Q: The target is a DUF3168 domain-containing protein from Denitrovibrio, possibly just one domain of it.

Target sequence: MISIGGIALPESAVWTNELAHGLPLNSLTNCTDGCGLVHFGEKEKEIDLYVPKIAGELTRQTALLLKALAEQNSEISININGRIKTAVFRTGGLELKPISAKQLHTDTDSYYGFIRLLEV

Starting minibinder: QSELYRLFRLARRRGRLGLRAPNADGTAIIVRARFRGDRFVFNISRAVLELMGIDPDAPEVEVEVEADGRRATVRMRSERARRRNRVILDPRRQ

A: Every structure and outcome here is a prediction, with no binding measurements behind it.

Q: With the starting design as the template, what does I30T do?

A: This mutant is expected to be a much weaker binder. Ile30, in the binder's second strand, makes a backbone-to-backbone hydrogen bond with target Glu75. With threonine there, no reliable complex is predicted. The old contact does not explain this, since threonine offers the same backbone groups.

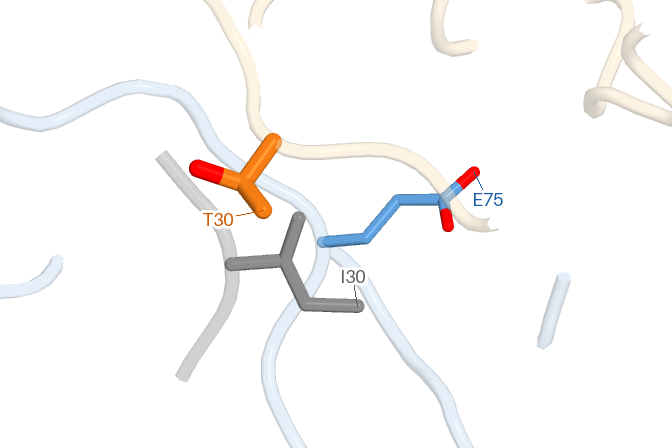
I30T beside target Glu75, with the old side chain in gray, the new one in orange and target residues in blue. Each close-up shows one of several predicted models, with close polar atoms joined by dashes; the text counts only contacts that most of the models share.

Q: What about V31P?

A: A much weaker binder is expected. Val31, in the same strand, rests against target Gln72, whereas the mutant has no dependable placement. Proline lacks a backbone NH and restricts the chain's shape, so it probably distorts the strand that pairs with the target.

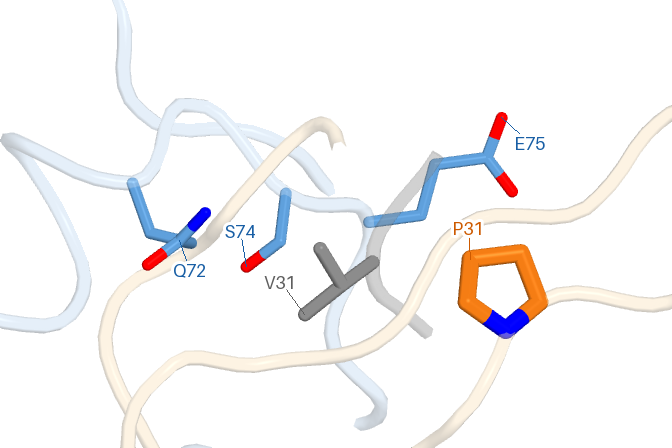
V31P overlaid on the template's pose, with target Gln72, Ser74 and Glu75.

Q: And F35P?

A: It too is expected to bind much more weakly. Phe35, in the third strand, has no lasting contact with the target, yet the mutant's binding mode becomes uncertain. Trading a large aromatic residue for proline may damage the binder's own fold.

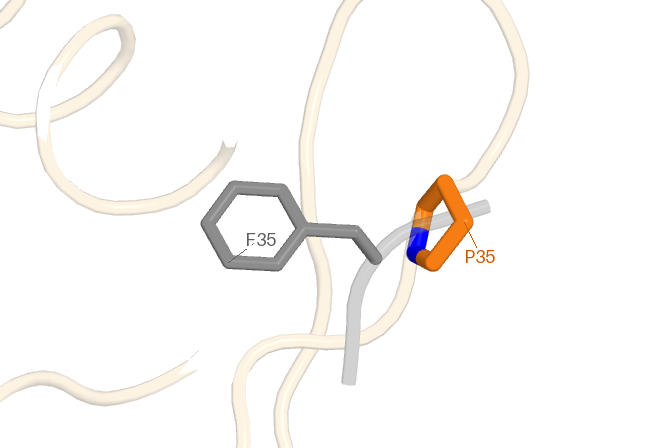
F35P overlaid on the template's pose, with no target residue near enough to draw.

Q: What happens when I30T and V31P are combined with R36E?

A: The expectation is a far weaker binder, with no trustworthy pose. In the template, Ile30 bonds to target Glu75 and Val31 touches target Gln72, while Arg36, in the third strand, makes no steady contact. The first two mutations each do comparable harm alone, so this says little about R36E.

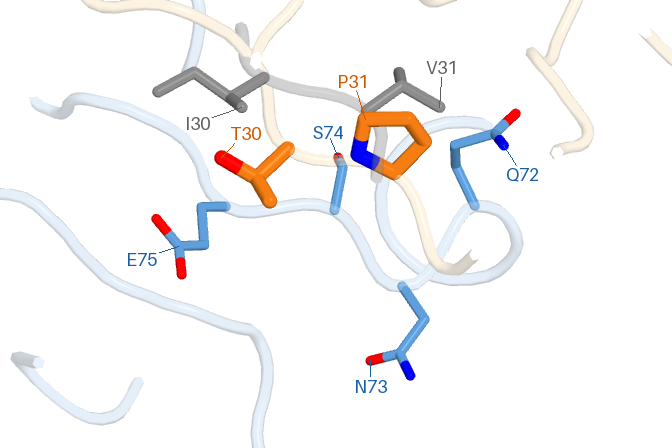
I30T and V31P overlaid on the template's pose, with target Gln72, Asn73, Ser74 and Glu75.

Q: How do G26S, I29A and I44L fare together?

A: They are expected to make a much weaker binder. In the second strand, Gly26 only grazes target Ile84, but Ile29 nestles against target Gly5, Leu69 and Ile76. Ile44, in the fourth strand, lies against target Gln72. The mutant has no well-defined complex. Alanine would leave Ile29's hydrophobic patch underfilled, a plausible cause, though none of the mutations is isolated.

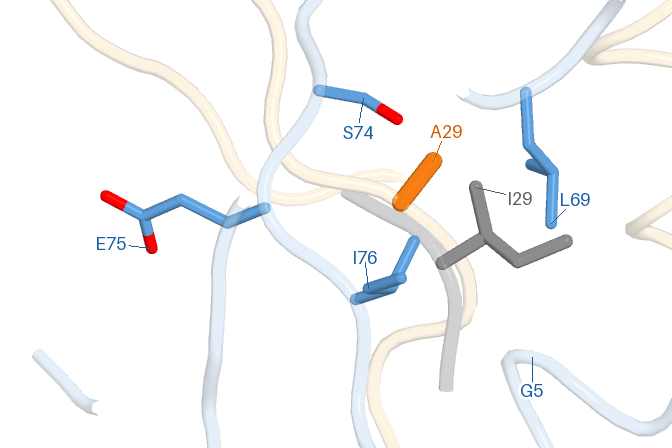
I29A overlaid on the template's pose, with target Gly5, Leu69, Ser74, Glu75 and Ile76.

Q: What does R83D do?

A: The mutant is expected to be a weaker binder. Neither arginine nor aspartate at this loop position holds a contact with the target, so the contacts offer no explanation. The charge reversal might act indirectly.

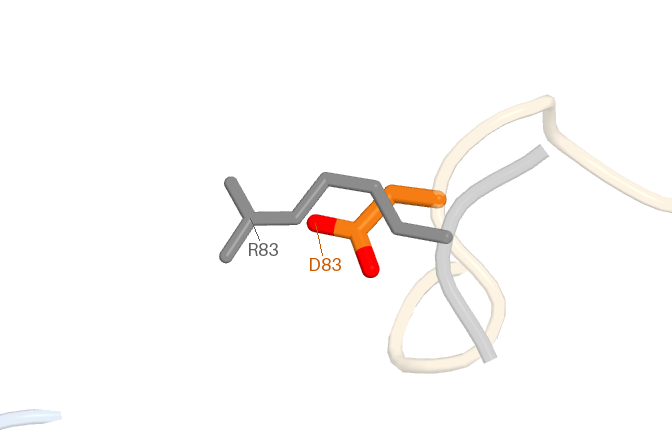
R83D, with no target residue near enough to draw.

Q: What about A28I, R32A and V48Y?

A: Much weaker binding is expected, and the docking becomes unreliable. In the second strand, Ala28 hydrogen-bonds through its backbone to target Ser77, and Arg32 forms a salt bridge with target Glu75. Val48, in the second helix, fits against target Ala68, Leu69 and Gln72. The mutations remove a charge pair and add bulk at two contact sites, and any of these could be responsible.

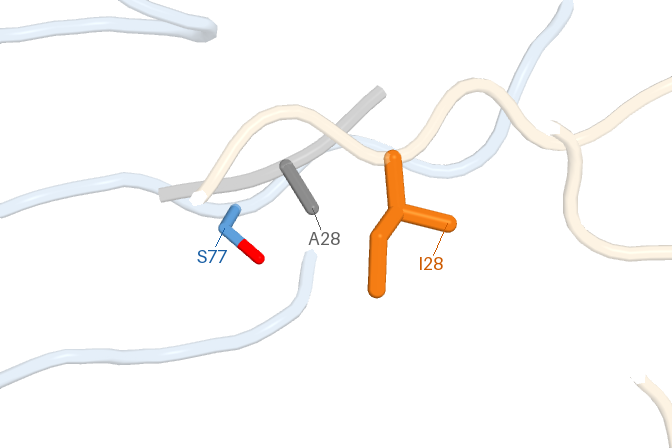
A28I overlaid on the template's pose, with target Ser77.

Q: And D25F, A28L and I29V?

A: This combination is expected to be a far weaker binder, with no convincing placement. Phenylalanine cannot reproduce the hydrogen bond from the binder's loop residue Asp25 to target Ser3. Leucine puts a greasy group beside polar target Ser77, and valine offers less than Ile29 to target Gly5, Leu69 and Ile76. Their separate effects are unknown.

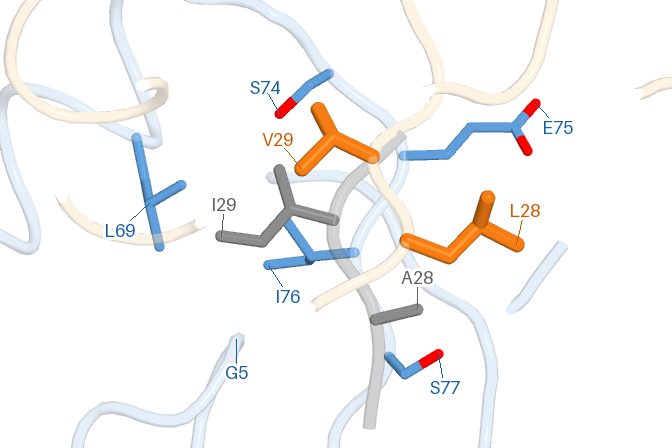
I29V and A28L overlaid on the template's pose, with target Gly5, Leu69, Ser74, Glu75, Ile76 and Ser77.

Q: What comes of N23F, A28S and V87I?

A: This mutant is expected to be a stronger binder, and it becomes the template. In the first strand, Asn23 hydrogen-bonds to the backbone of target Gly5 and touches target Gly6. Phe23 gives up the bond and lies against both glycines, whose lack of side chains leaves room for a flat ring. Ser28 keeps alanine's backbone bonds to target Ser77 and adds one through its hydroxyl. Position 87, in the seventh strand, has no steady contact either way.

The gain comes even though binder Val48 loses touch with target Leu69, and binder Leu51 with target Leu65 and Leu69. The ring and the hydroxyl are both plausible contributors, but neither can be credited alone.

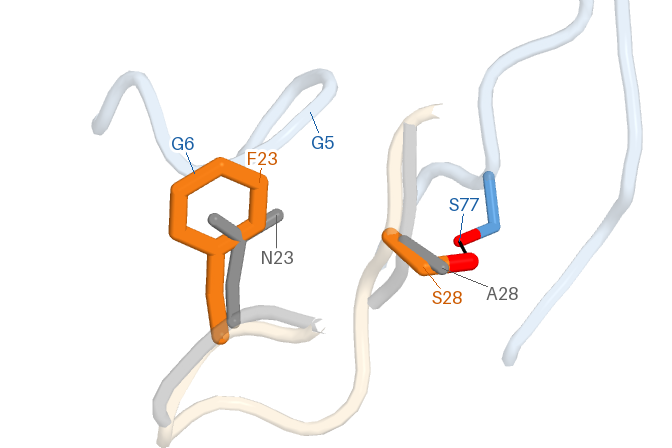
A28S and N23F with target Gly5, Gly6 and Ser77.

Q: What does T27I do to this template?

A: It is expected to yield a much weaker binder. Thr27, in the second strand, hydrogen-bonds to the backbone of target Gly6 and sits against target Ser77, Ile78 and Asn79. The mutant has no reliable pose. Isoleucine keeps the branched shape but is larger and lacks the hydroxyl, which suggests that this snug site needs a small hydrogen-bonding side chain.

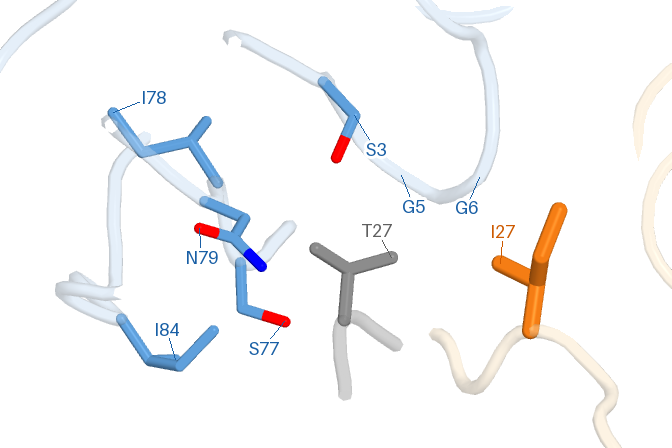
T27I overlaid on the template's pose, with target Ser3, Gly5, Gly6, Ser77, Ile78, Asn79 and Ile84.

Q: How about D25Q, I30Y and L51I?

A: A far weaker binder is the expected result, with the complex left uncertain. In the template, Asp25 bonds to target Ser3 and, through its backbone, to target Asn79. Ile30 pairs with target Glu75, and Leu51, in the second helix, touches target Ile7. Glutamine's extra length, tyrosine's bulk or isoleucine's branching within a helix could each be the cause.

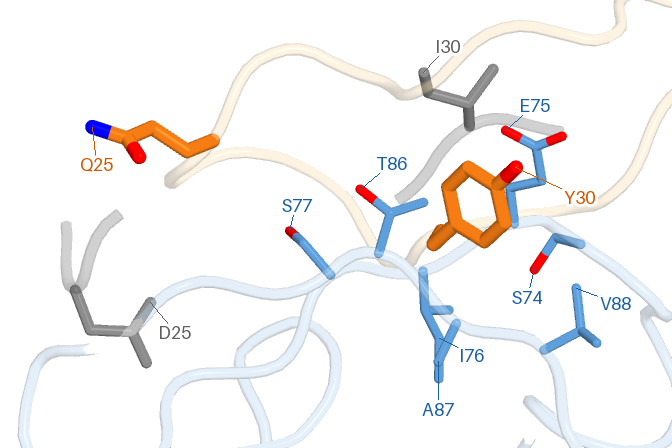
D25Q and I30Y overlaid on the template's pose, with target Ser74, Glu75, Ile76, Ser77, Thr86, Ala87 and Val88.

Q: And I44K?

A: The lysine mutant is expected to be a much weaker binder. Ile44 leans against target Gln72, while Lys44 hydrogen-bonds to it instead. Meanwhile, binder Asn43 and Ser45 both lose their backbone hydrogen bonds to that glutamine. The new bond apparently fails to make up for disturbing the arrangement around it.

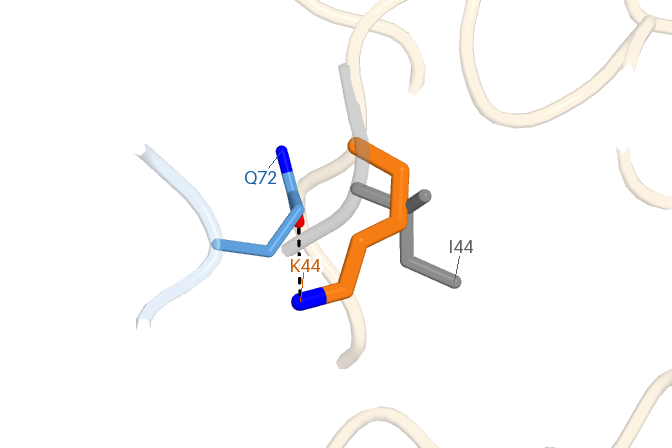
I44K with target Gln72.

Q: What do S28T, S45Y and D57S do together?

A: The mutant is expected to be about as strong a binder as the template, which is retained. Thr28 preserves serine's bonds to target Ser77. Tyr45, in a loop, keeps Ser45's backbone bond to target Gln72, adds a hydrogen bond to target Glu71 and lies against both. However, binder Val48 loses contact with target Gln72. Loop position 57 has no steady contact before or after. Gains and losses may cancel out.

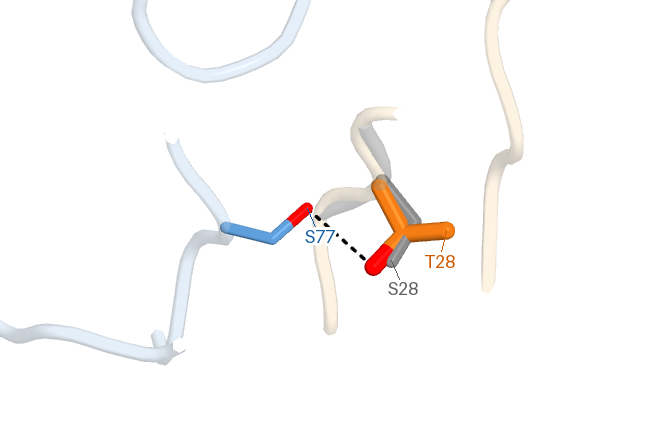
S28T with target Ser77.

Q: What does I30T do on the current template?

A: Here it is expected to give a stronger binder, and it is carried forward. Thr30 makes the same backbone bond to target Glu75 as Ile30, so the contacts explain neither this gain nor the large loss on the starting design. The two backgrounds differ only by N23F, A28S and V87I. Perhaps those secure the interface enough for a smaller, more polar strand residue to be useful.

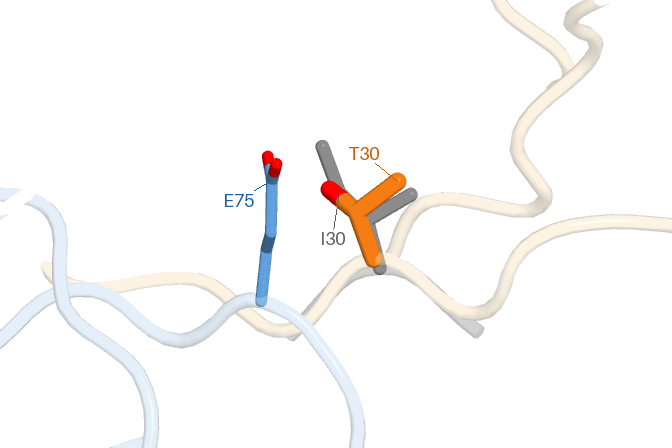
I30T with target Glu75.

Q: What about R36E alone?

A: Neither a stronger nor a weaker binder is expected, and the template stays. Glutamate, like arginine, makes no lasting contact with the target from this third-strand position, which may be why reversing the charge matters so little.

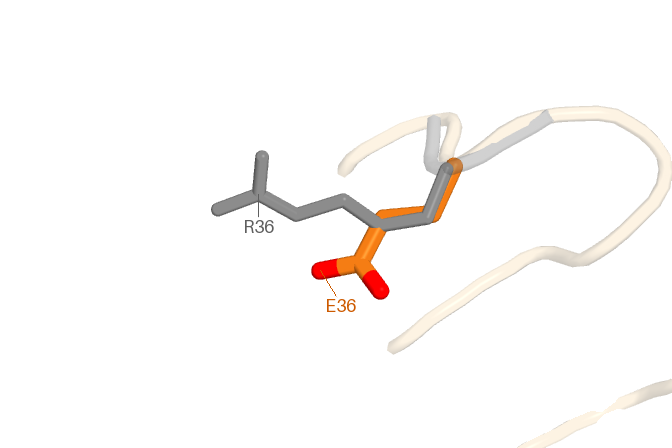
R36E, with no target residue near enough to draw.

Q: And R82P?

A: Expected binding is about the same, so the mutation is not kept. Neither residue engages the target steadily, although binder Ile44 loses its contact with target Gln72. This loop presumably accommodates proline more easily than the strands at positions 31 and 35.

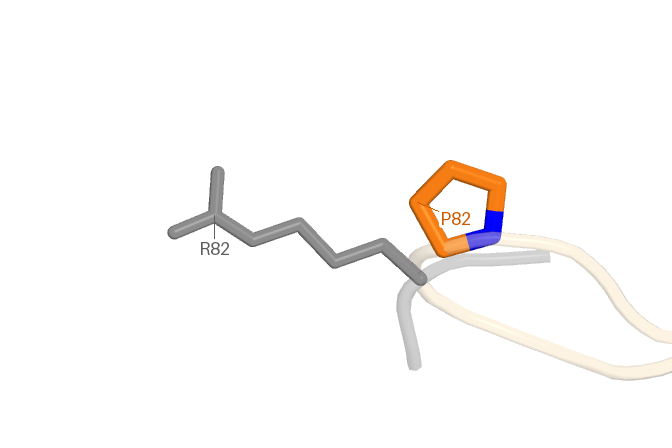
R82P, with no target residue near enough to draw.

Q: How does L17A fare?

A: It is expected to make a weaker binder. Neither leucine nor alanine at this loop position has a stable contact with the target. Binder Ile44 again loses its contact with target Gln72, but that also happens with R82P at no evident cost. Leu17 may instead support the binder's own structure.

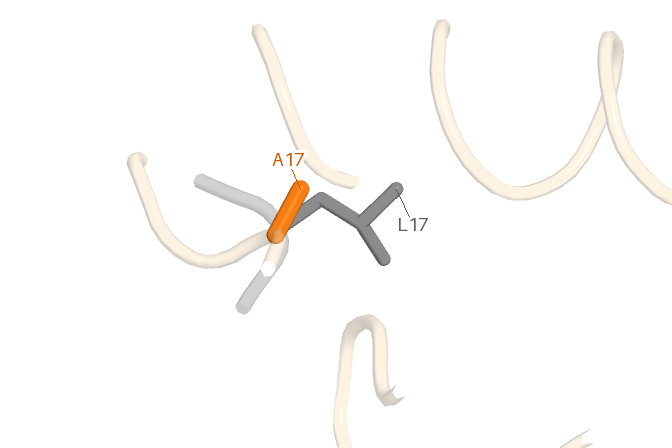
L17A, with no target residue near enough to draw.

Q: What does P22D do?

A: A stronger binder is expected, and this mutant becomes the template. Neither Pro22 nor Asp22 contacts the target steadily, so the contacts leave the gain unexplained. Replacing proline restores a backbone NH in the first strand and may help position the neighboring Phe23.

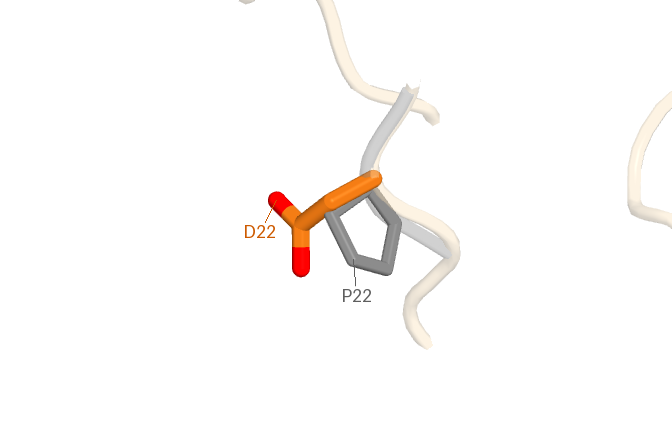
P22D, with no target residue near enough to draw.

Q: Which design is best overall?

A: The one carrying P22D, N23F, A28S, I30T and V87I. It is expected to be a much stronger binder than the starting design, and its interface is predicted with confidence.

Final sequence: QSELYRLFRLARRRGRLGLRADFADGTSITVRARFRGDRFVFNISRAVLELMGIDPDAPEVEVEVEADGRRATVRMRSERARRRNRIILDPRRQ

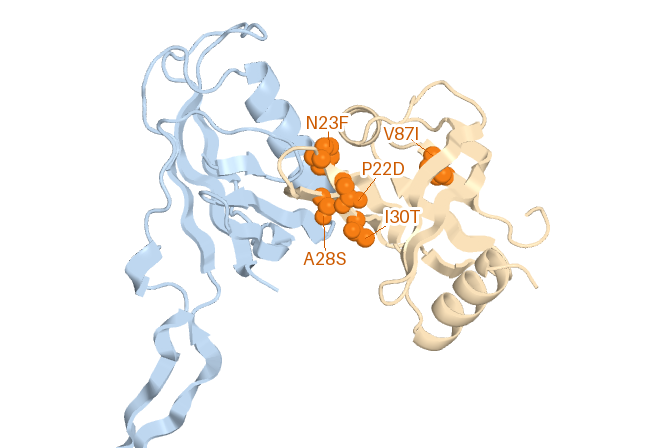
The whole final complex, with the target in pale blue, the binder in pale orange and side chains that differ from the start as orange spheres.

Q: What does this target want from a binder?

A: The predictions favor a binder strand paired with the target's strand at Glu75 and Ser77, through the backbones of binder positions 30 and 28. Along it, they favor threonine at 27, bonding to target Gly6, and a small hydroxyl-bearing residue at 28. The best design also keeps hydrophobic Ile29 against target Gly5, Leu69 and Ile76. Threonine at 30 helps only in the background containing Phe23, Ser28 and Ile87.

Around that strand, binder Phe23 covers target Gly5 and Gly6, Asp25 bonds to target Ser3 and Asn79, and Arg16 and Arg32 form salt bridges with target Glu75. At the target's helix, binder Asn43 and Ser45 hold Gln72 through their backbones, and binder Arg84 bonds to the backbone of Glu71. Hydrophobic side chains at binder positions 44, 48 and 51 meet target Gln72, Ala68 and Ile7. Most of these residues are not varied singly, so their individual worth is uncertain.

The predictions argue against proline in the binder's strands, isoleucine at 27 and lysine at 44. Large hydrophobic residues at 28 and smaller ones at 29 are suspect, though seen only in combinations. Away from the interface, the predictions favor keeping Leu17 and Arg83 and having aspartate at 22.